# Editing a nanobody against 5-deoxy-glucuronate isomerase

The target is 5-deoxy-glucuronate isomerase from Bacillota: MTRIRQDQLFAYGYNPITTMDEAEQNTMMDFGILRLAKDQVEVDEDPKERAYLLVQGEVSFEWEGNKETARRKSCFDENPWVLHVPQGVKVKITGLAETELCVTKTTNDRSFPTKLYTAEECVSEERGKGTMRETSTRIVRTAFDYSNASYSNLVVGEVIDYPGKWSSYPPHYHPQPEIYFYKFNPENGYGFCELGDEVVKLKNNDTVKILDNVTHPQTTAPGYAMYYVWIIRHLDGNPYITPTFVPEHLWVTEPDAKIWPDKD

The starting nanobody, numbered sequentially along its chain, is: QVQLVESGGGLVQSGDSLRLSCTASGRTFSELNLGWYRQAPGKRRELVADIDTIGRTNYADSVKGRFTISRDNTKDTVYLQMNSLKPEDTAVYYCNAYYGREDLFYWGKGTQVTVSS

Modelled complex:
Amino acid sequence: MTRIRQDQLFAYGYNPITTMDEAEQNTMMDFGILRLAKDQVEVDEDPKERAYLLVQGEVSFEWEGNKETARRKSCFDENPWVLHVPQGVKVKITGLAETELCVTKTTNDRSFPTKLYTAEECVSEERGKGTMRETSTRIVRTAFDYSNASYSNLVVGEVIDYPGKWSSYPPHYHPQPEIYFYKFNPENGYGFCELGDEVVKLKNNDTVKILDNVTHPQTTAPGYAMYYVWIIRHLDGNPYITPTFVPEHLWVTEPDAKIWPDKD
Amino acid sequence: QVQLVESGGGLVQSGDSLRLSCTASGRTFSELNLGWYRQAPGKRRELVADIDTIGRTNYADSVKGRFTISRDNTKDTVYLQMNSLKPEDTAVYYCNAYYGREDLFYWGKGTQVTVSS
């Protein structure tokens, strides 16, 4: 199943969701949730490229003699903090309050400098504004992608889908594996993700694997905003730059598109 | 706001070549992902070829080996070189630009290509 349901609160500590050693439906990424109580410490020396995205709470990051704190009250209302490290960097993470982070790891033999992307750097952008009668206009926050981190094997960002609207639209695909991790506001919200010809229901704390060039447009129910972290694993010689759009549905982007109840 | 203007369509014989051009204005061309689509009467619009911001290309199976997409960022122009044309290539050809930073799509008005047997 490419949709992984989380029915219970995450346990304190690291909660693995995907692993690089899966026999089937392998994303080429270890992905999980790190939950920390106040004063709880996690030390990570895994010999992999890693990204730590603060979803909510307050945390101290320590690496190579540096110490920085990050606070995020809401993943809906505030931009993210993301610590990005190459293999070989020891990271100490201390909860300064009840805290949740997304942790993504993958192989990367390249050396590159550790960077803490701050909320001020990960600005919110409205995408799709002025198109399709705003039915797919959404907030996107990119920490890094190929354009600013070509040495990375990851793309890391977030999207906020407005209540009742679509995201990942017009329908598109790409060969690079992708992971979505979801939150809803209010948290009892729900949505749907299309995976080719199938549809999966989405709830708070669900994870979706996007594999095998599957199309993945999605929507959230009226009244509920949908947040998702999106993470893409670049392929060797084929980094993710832009998806391929399904031509059948691109007409909605045409300047003379007639969308009911438009008159002739 | 991006404006796209196609040129180079016309009537040709089977086996001939044509080169389509599409000039873009209104936004930094090097940041656009560009493509050619075509639509025959009574058919859905289909992708012919695209070229991304770093020059990587993709082709529909029906045109591989016959058509070549290229871009010239100094002239703000994307080209489609069409060789060994067949009657089934007859369509209106549309230039498309995708600006990924804002998820915005732009379309030209199209240019007719007619291939007689």

All structures and outcomes here are model predictions, untested by experiment.

## 1. T28->I

The binder's T28, in CDR1, has no steady contact with the target. Is T28->I likely to reinforce the interaction?

Prediction: No, it is likely left about as is. Isoleucine finds no partner either, so the starting nanobody remains the working design.

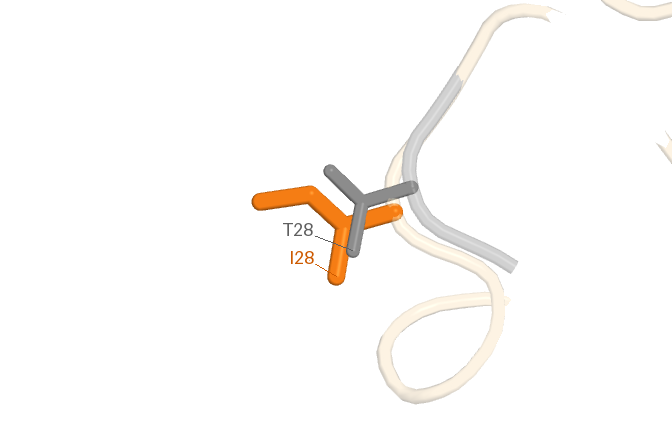
T28->I has no target residue near enough to draw; close-ups show old side chains in gray, new ones in orange and target residues in blue. Dashes in these pictures mark polar contacts in a single prediction; the text goes by what most predictions agree on, which may be fewer bonds.

## 2. T53->R/G100->F/F105->Y

T53 in CDR2 grazes the target's I241. In CDR3, G100 grazes target R127, and F105 nestles against target P170, F245, L250 and T253. Would this variant bind better or worse than the working design?

Prediction: Far worse. R53 hydrogen-bonds to the backbone of I241, but F100 only brushes R127 and D145, and Y105 loses P170 and T253. That lost packing may contribute, though the three edits cannot be separated here.

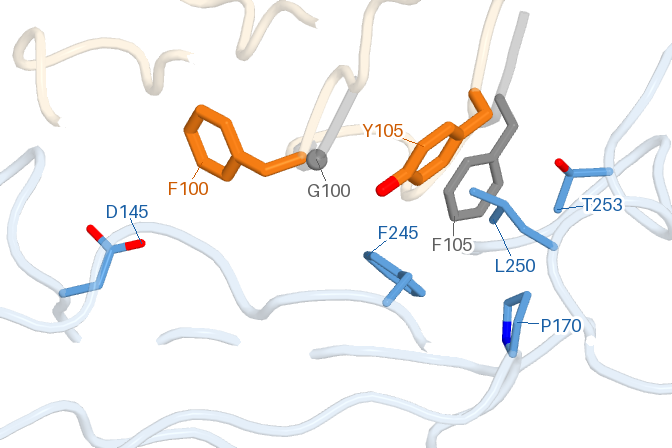
F105->Y and G100->F with target D145, P170, F245, L250 and T253.

## 3. F105->Y

Now only F105 changes, against target P170, F245, L250 and T253. What does one added hydroxyl do to binding strength?

Prediction: Binding strength decreases. Y105 loses L250, and the binder's L104 leaves target G128. This largely nonpolar pocket probably accommodates a hydroxyl poorly.

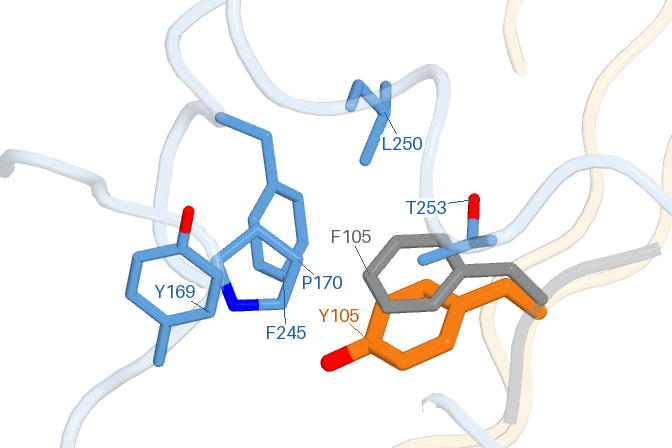
F105->Y with target Y169, P170, F245, L250 and T253.

## 4. F105->Q

Glutamine replaces the ring in the same pocket. Which binds more strongly, this variant or the working design?

Prediction: The working design. Q105 keeps only L250 and T253, and the pose shifts. Despite new contacts elsewhere, the binder's R101 and E102 lose their backbone hydrogen bonds to target R127 and G128. The phenyl ring seems to help hold CDR3 in place.

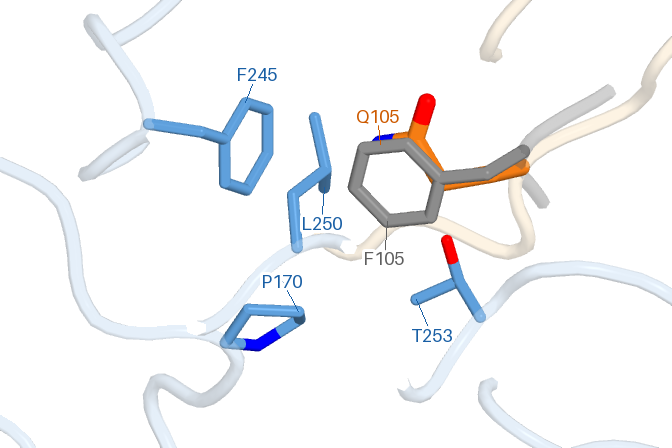
F105->Q with target P170, F245, L250 and T253.

## 5. G100->M

G100 has no side chain and only skims target R127. Does G100->M favour or disfavour complex formation?

Prediction: Formation is favoured, and this becomes the working design. M100 rests against target Y240 and T242, while its backbone hydrogen-bonds to R127. A long, flexible side chain probably fills space that glycine leaves empty.

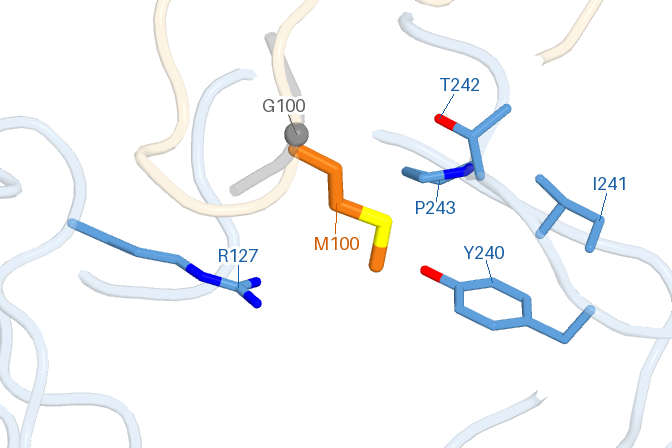
G100->M with target R127 and Y240 through P243.

## 6. N33->D/D52->K/Y98->R

N33 in CDR1 touches target T242, D52 in CDR2 touches I241, and Y98 in CDR3 lies against F245. Are these edits likely to reinforce the interaction?

Prediction: No, it is likely undermined severely. The model cannot place the binder reliably, so there are no contacts to interpret. Three altered charges facing an uncharged stretch may be costly, but no single edit can be blamed.

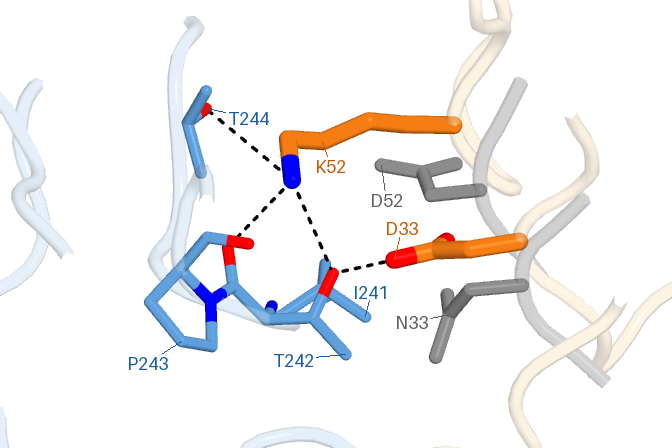
D52->K and N33->D with target I241 through T244.

## 7. N33->A/M100->E/E102->R

N33 touches target T242, M100 contacts R127, Y240 and T242, and E102 pairs backbone to backbone with G128. Would this variant bind better or worse?

Prediction: Neither; it is about the same, and the working design stays. A33 only grazes T242. E100 loses Y240 but forms a salt bridge with R127, perhaps an even trade. R102 preserves the bond to G128, which involves no side chain.

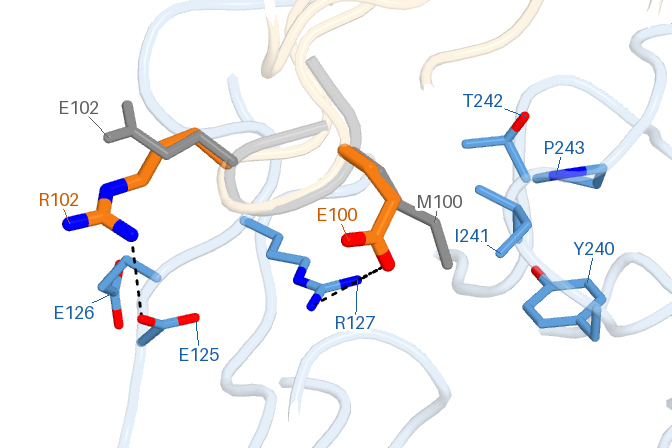
M100->E and E102->R with target E125 through R127 and Y240 through P243.

## 8. Y98->W

Y98 lies against target F245. How does a larger ring affect binding strength?

Prediction: Binding strength decreases sharply. W98 adds contacts with T242 and P243, but the binder's framework R44 loses its salt bridge to target E248, and D52 leaves I241. The extra bulk may disturb the fit, so touching more residues need not help.

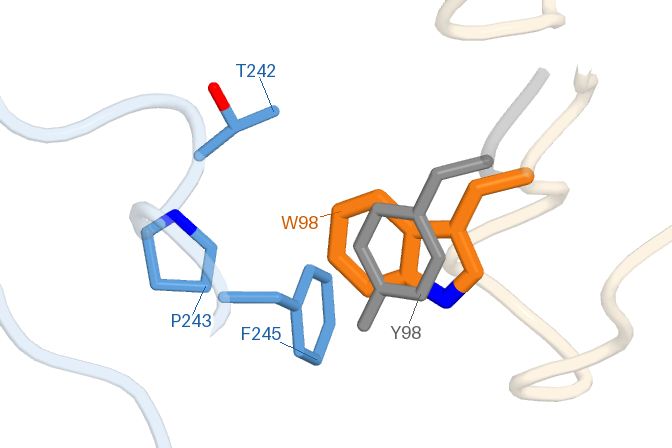
Y98->W with target T242, P243 and F245.

## 9. N58->K/D103->G

N58 in CDR2 has no steady target contact. D103 in CDR3 leans on target R127 and forms a salt bridge with R138. Which binds more strongly, this variant or the working design?

Prediction: The variant appears stronger, and both edits carry forward. K58 reaches target T244 and hydrogen-bonds to it. G103 gives up the salt bridge, while the binder's R101 trades its bond to R127 for contact with target E125. Lysine's reach, glycine's flexibility or both could explain the gain.

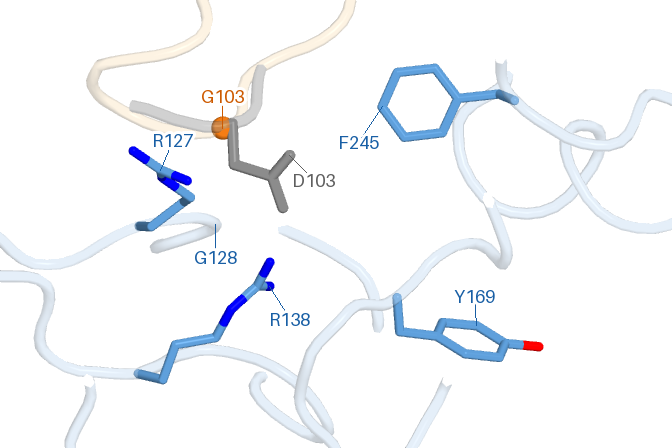
D103->G with target R127, G128, R138, Y169 and F245.

## 10. D52->N/I54->F/R56->F

In CDR2, D52 touches target I241, and I54 touches Y146 and I241. R56 rests on target P239 and hydrogen-bonds to its backbone and to N238. Do these edits favour or disfavour complex formation?

Prediction: Formation is favoured, and all three join the working design. N52 keeps I241, F54 adds S147 to its contacts, and F56 stays on P239 without the hydrogen bonds. Aromatic rings plausibly suit this patch of tyrosine, proline and isoleucine, though no edit is isolated.

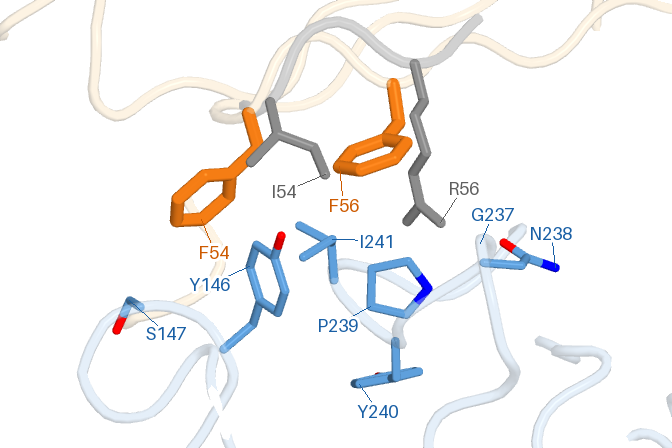
R56->F and I54->F with target Y146, S147 and G237 through I241.

## 11. N52->Y/F105->L

N52 touches target I241, and F105 occupies the pocket of P170, F245, L250 and T253. Is this pair likely to reinforce the interaction?

Prediction: No, it is likely much weakened, and no dependable binding arrangement emerges. Leucine may underfill the pocket, or tyrosine may crowd position 52; the pair leaves this unresolved.

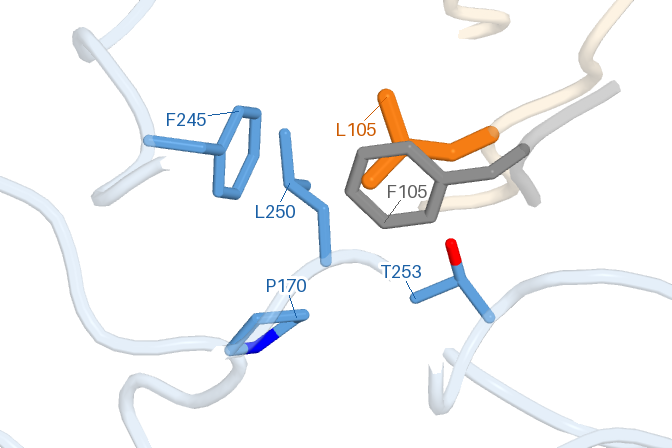
F105->L with target P170, F245, L250 and T253.

## 12. Y98->E

The ring of Y98 still lies against target F245. Would glutamate here bind better or worse?

Prediction: Far worse. E98 also touches F245, so the contacts alone do not explain the drop. A carboxylate beside a nonpolar ring probably sheds water without adequate compensation.

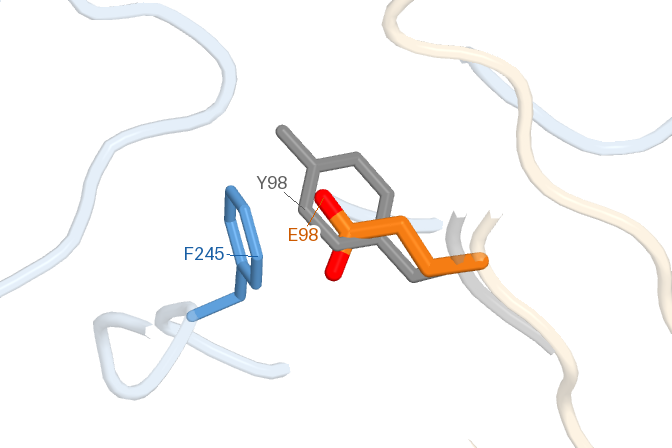
Y98->E with target F245.

## 13. F56->V/E102->H

F56 covers target P239, and the backbone of E102 bonds to G128. What do these edits do to binding strength?

Prediction: Binding strength decreases. H102 retains the backbone bond, whereas V56 loses P239 and only brushes I241. The smaller side chain at 56 is the likelier cause, although histidine may contribute.

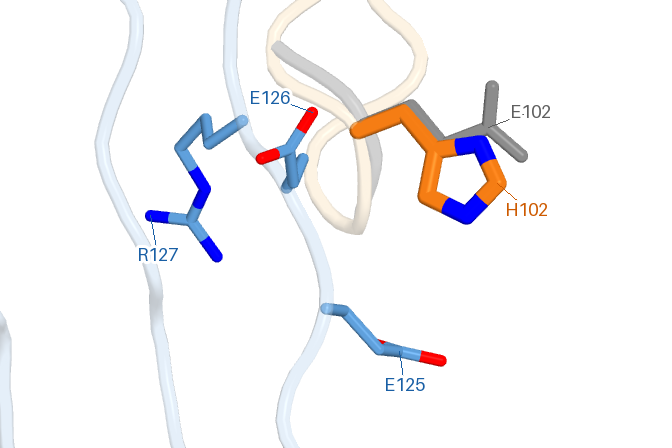
E102->H with target E125, E126 and R127.

## 14. N33->S/N52->D

N33 touches target T242, and N52 touches I241. Which binds more strongly, this variant or the working design?

Prediction: Neither; they look roughly equivalent, and the working design stays. S33 only skims T242, and D52 keeps I241. Restoring aspartate with no clear cost hints that the gain in variant 10 owes more to the phenylalanines.

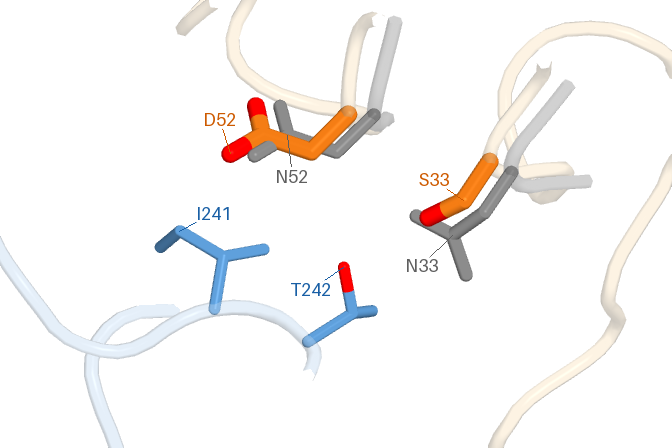
N52->D and N33->S with target I241 and T242.

## 15. N52->T

N52 sits against target I241. Does threonine favour or disfavour complex formation?

Prediction: Neither; formation is essentially unaffected, and N52 stays. T52 keeps I241, and the binder's F56 also reaches target Y146. Several small polar side chains seem to serve here.

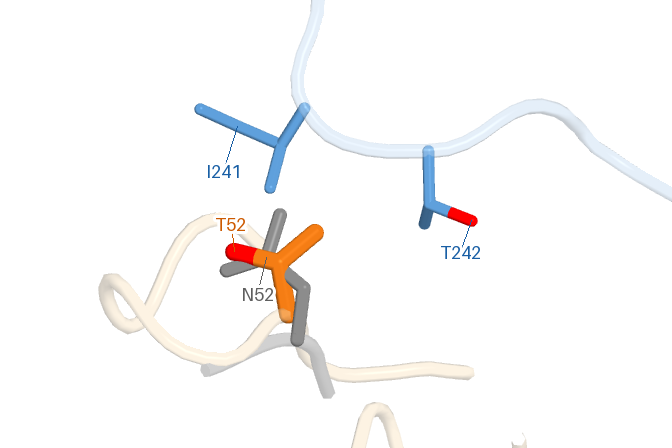
N52->T with target I241 and T242.

## What this target wants from a binder

The best design is variant 10, carrying D52->N/I54->F/R56->F/N58->K/G100->M/D103->G. It is predicted to bind far better than the start, with a confidently modelled interface.

Its sequence is: QVQLVESGGGLVQSGDSLRLSCTASGRTFSELNLGWYRQAPGKRRELVADINTFGFTKYADSVKGRFTISRDNTKDTVYLQMNSLKPEDTAVYYCNAYYMREGLFYWGKGTQVTVSS

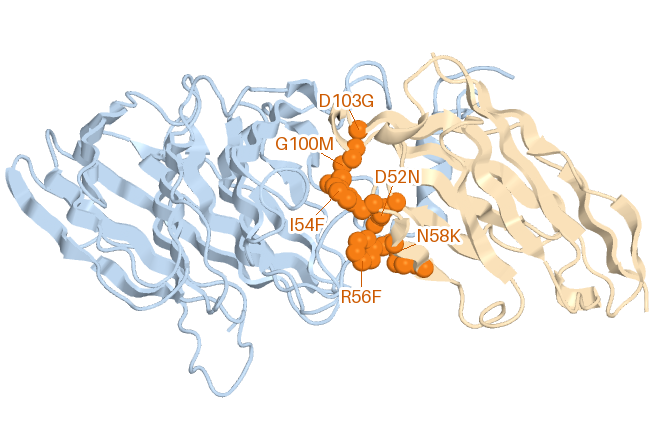
The final complex, with the target pale blue, the binder pale orange and side chains changed from the start as orange spheres.

In CDR3, the predictions favour phenylalanine at 105, in the target's P170, F245, L250 and T253 pocket, and tyrosine at 98, against F245. Position 100 favours a long, flexible side chain reaching target T242, with methionine the clearest case. R101 forms a salt bridge with target E125, while position 102 binds G128 through its backbone.

In CDR2, they favour aromatic rings at 54 and 56, over target Y146, P239 and I241, and a small polar residue at 52. K58, bonded to target T244, is supported only together with G103. In CDR1, position 33 appears to tolerate small neutral residues.

The framework, never edited, also carries the modelled interface. Y37 and W107 rest on target L250, while R44 and R45 pair with target E248 and E254.

The predictions argue against polar substitutes at 105, extra bulk or negative charge at 98, several new charges facing target I241 through F245, and probably a short side chain at 56.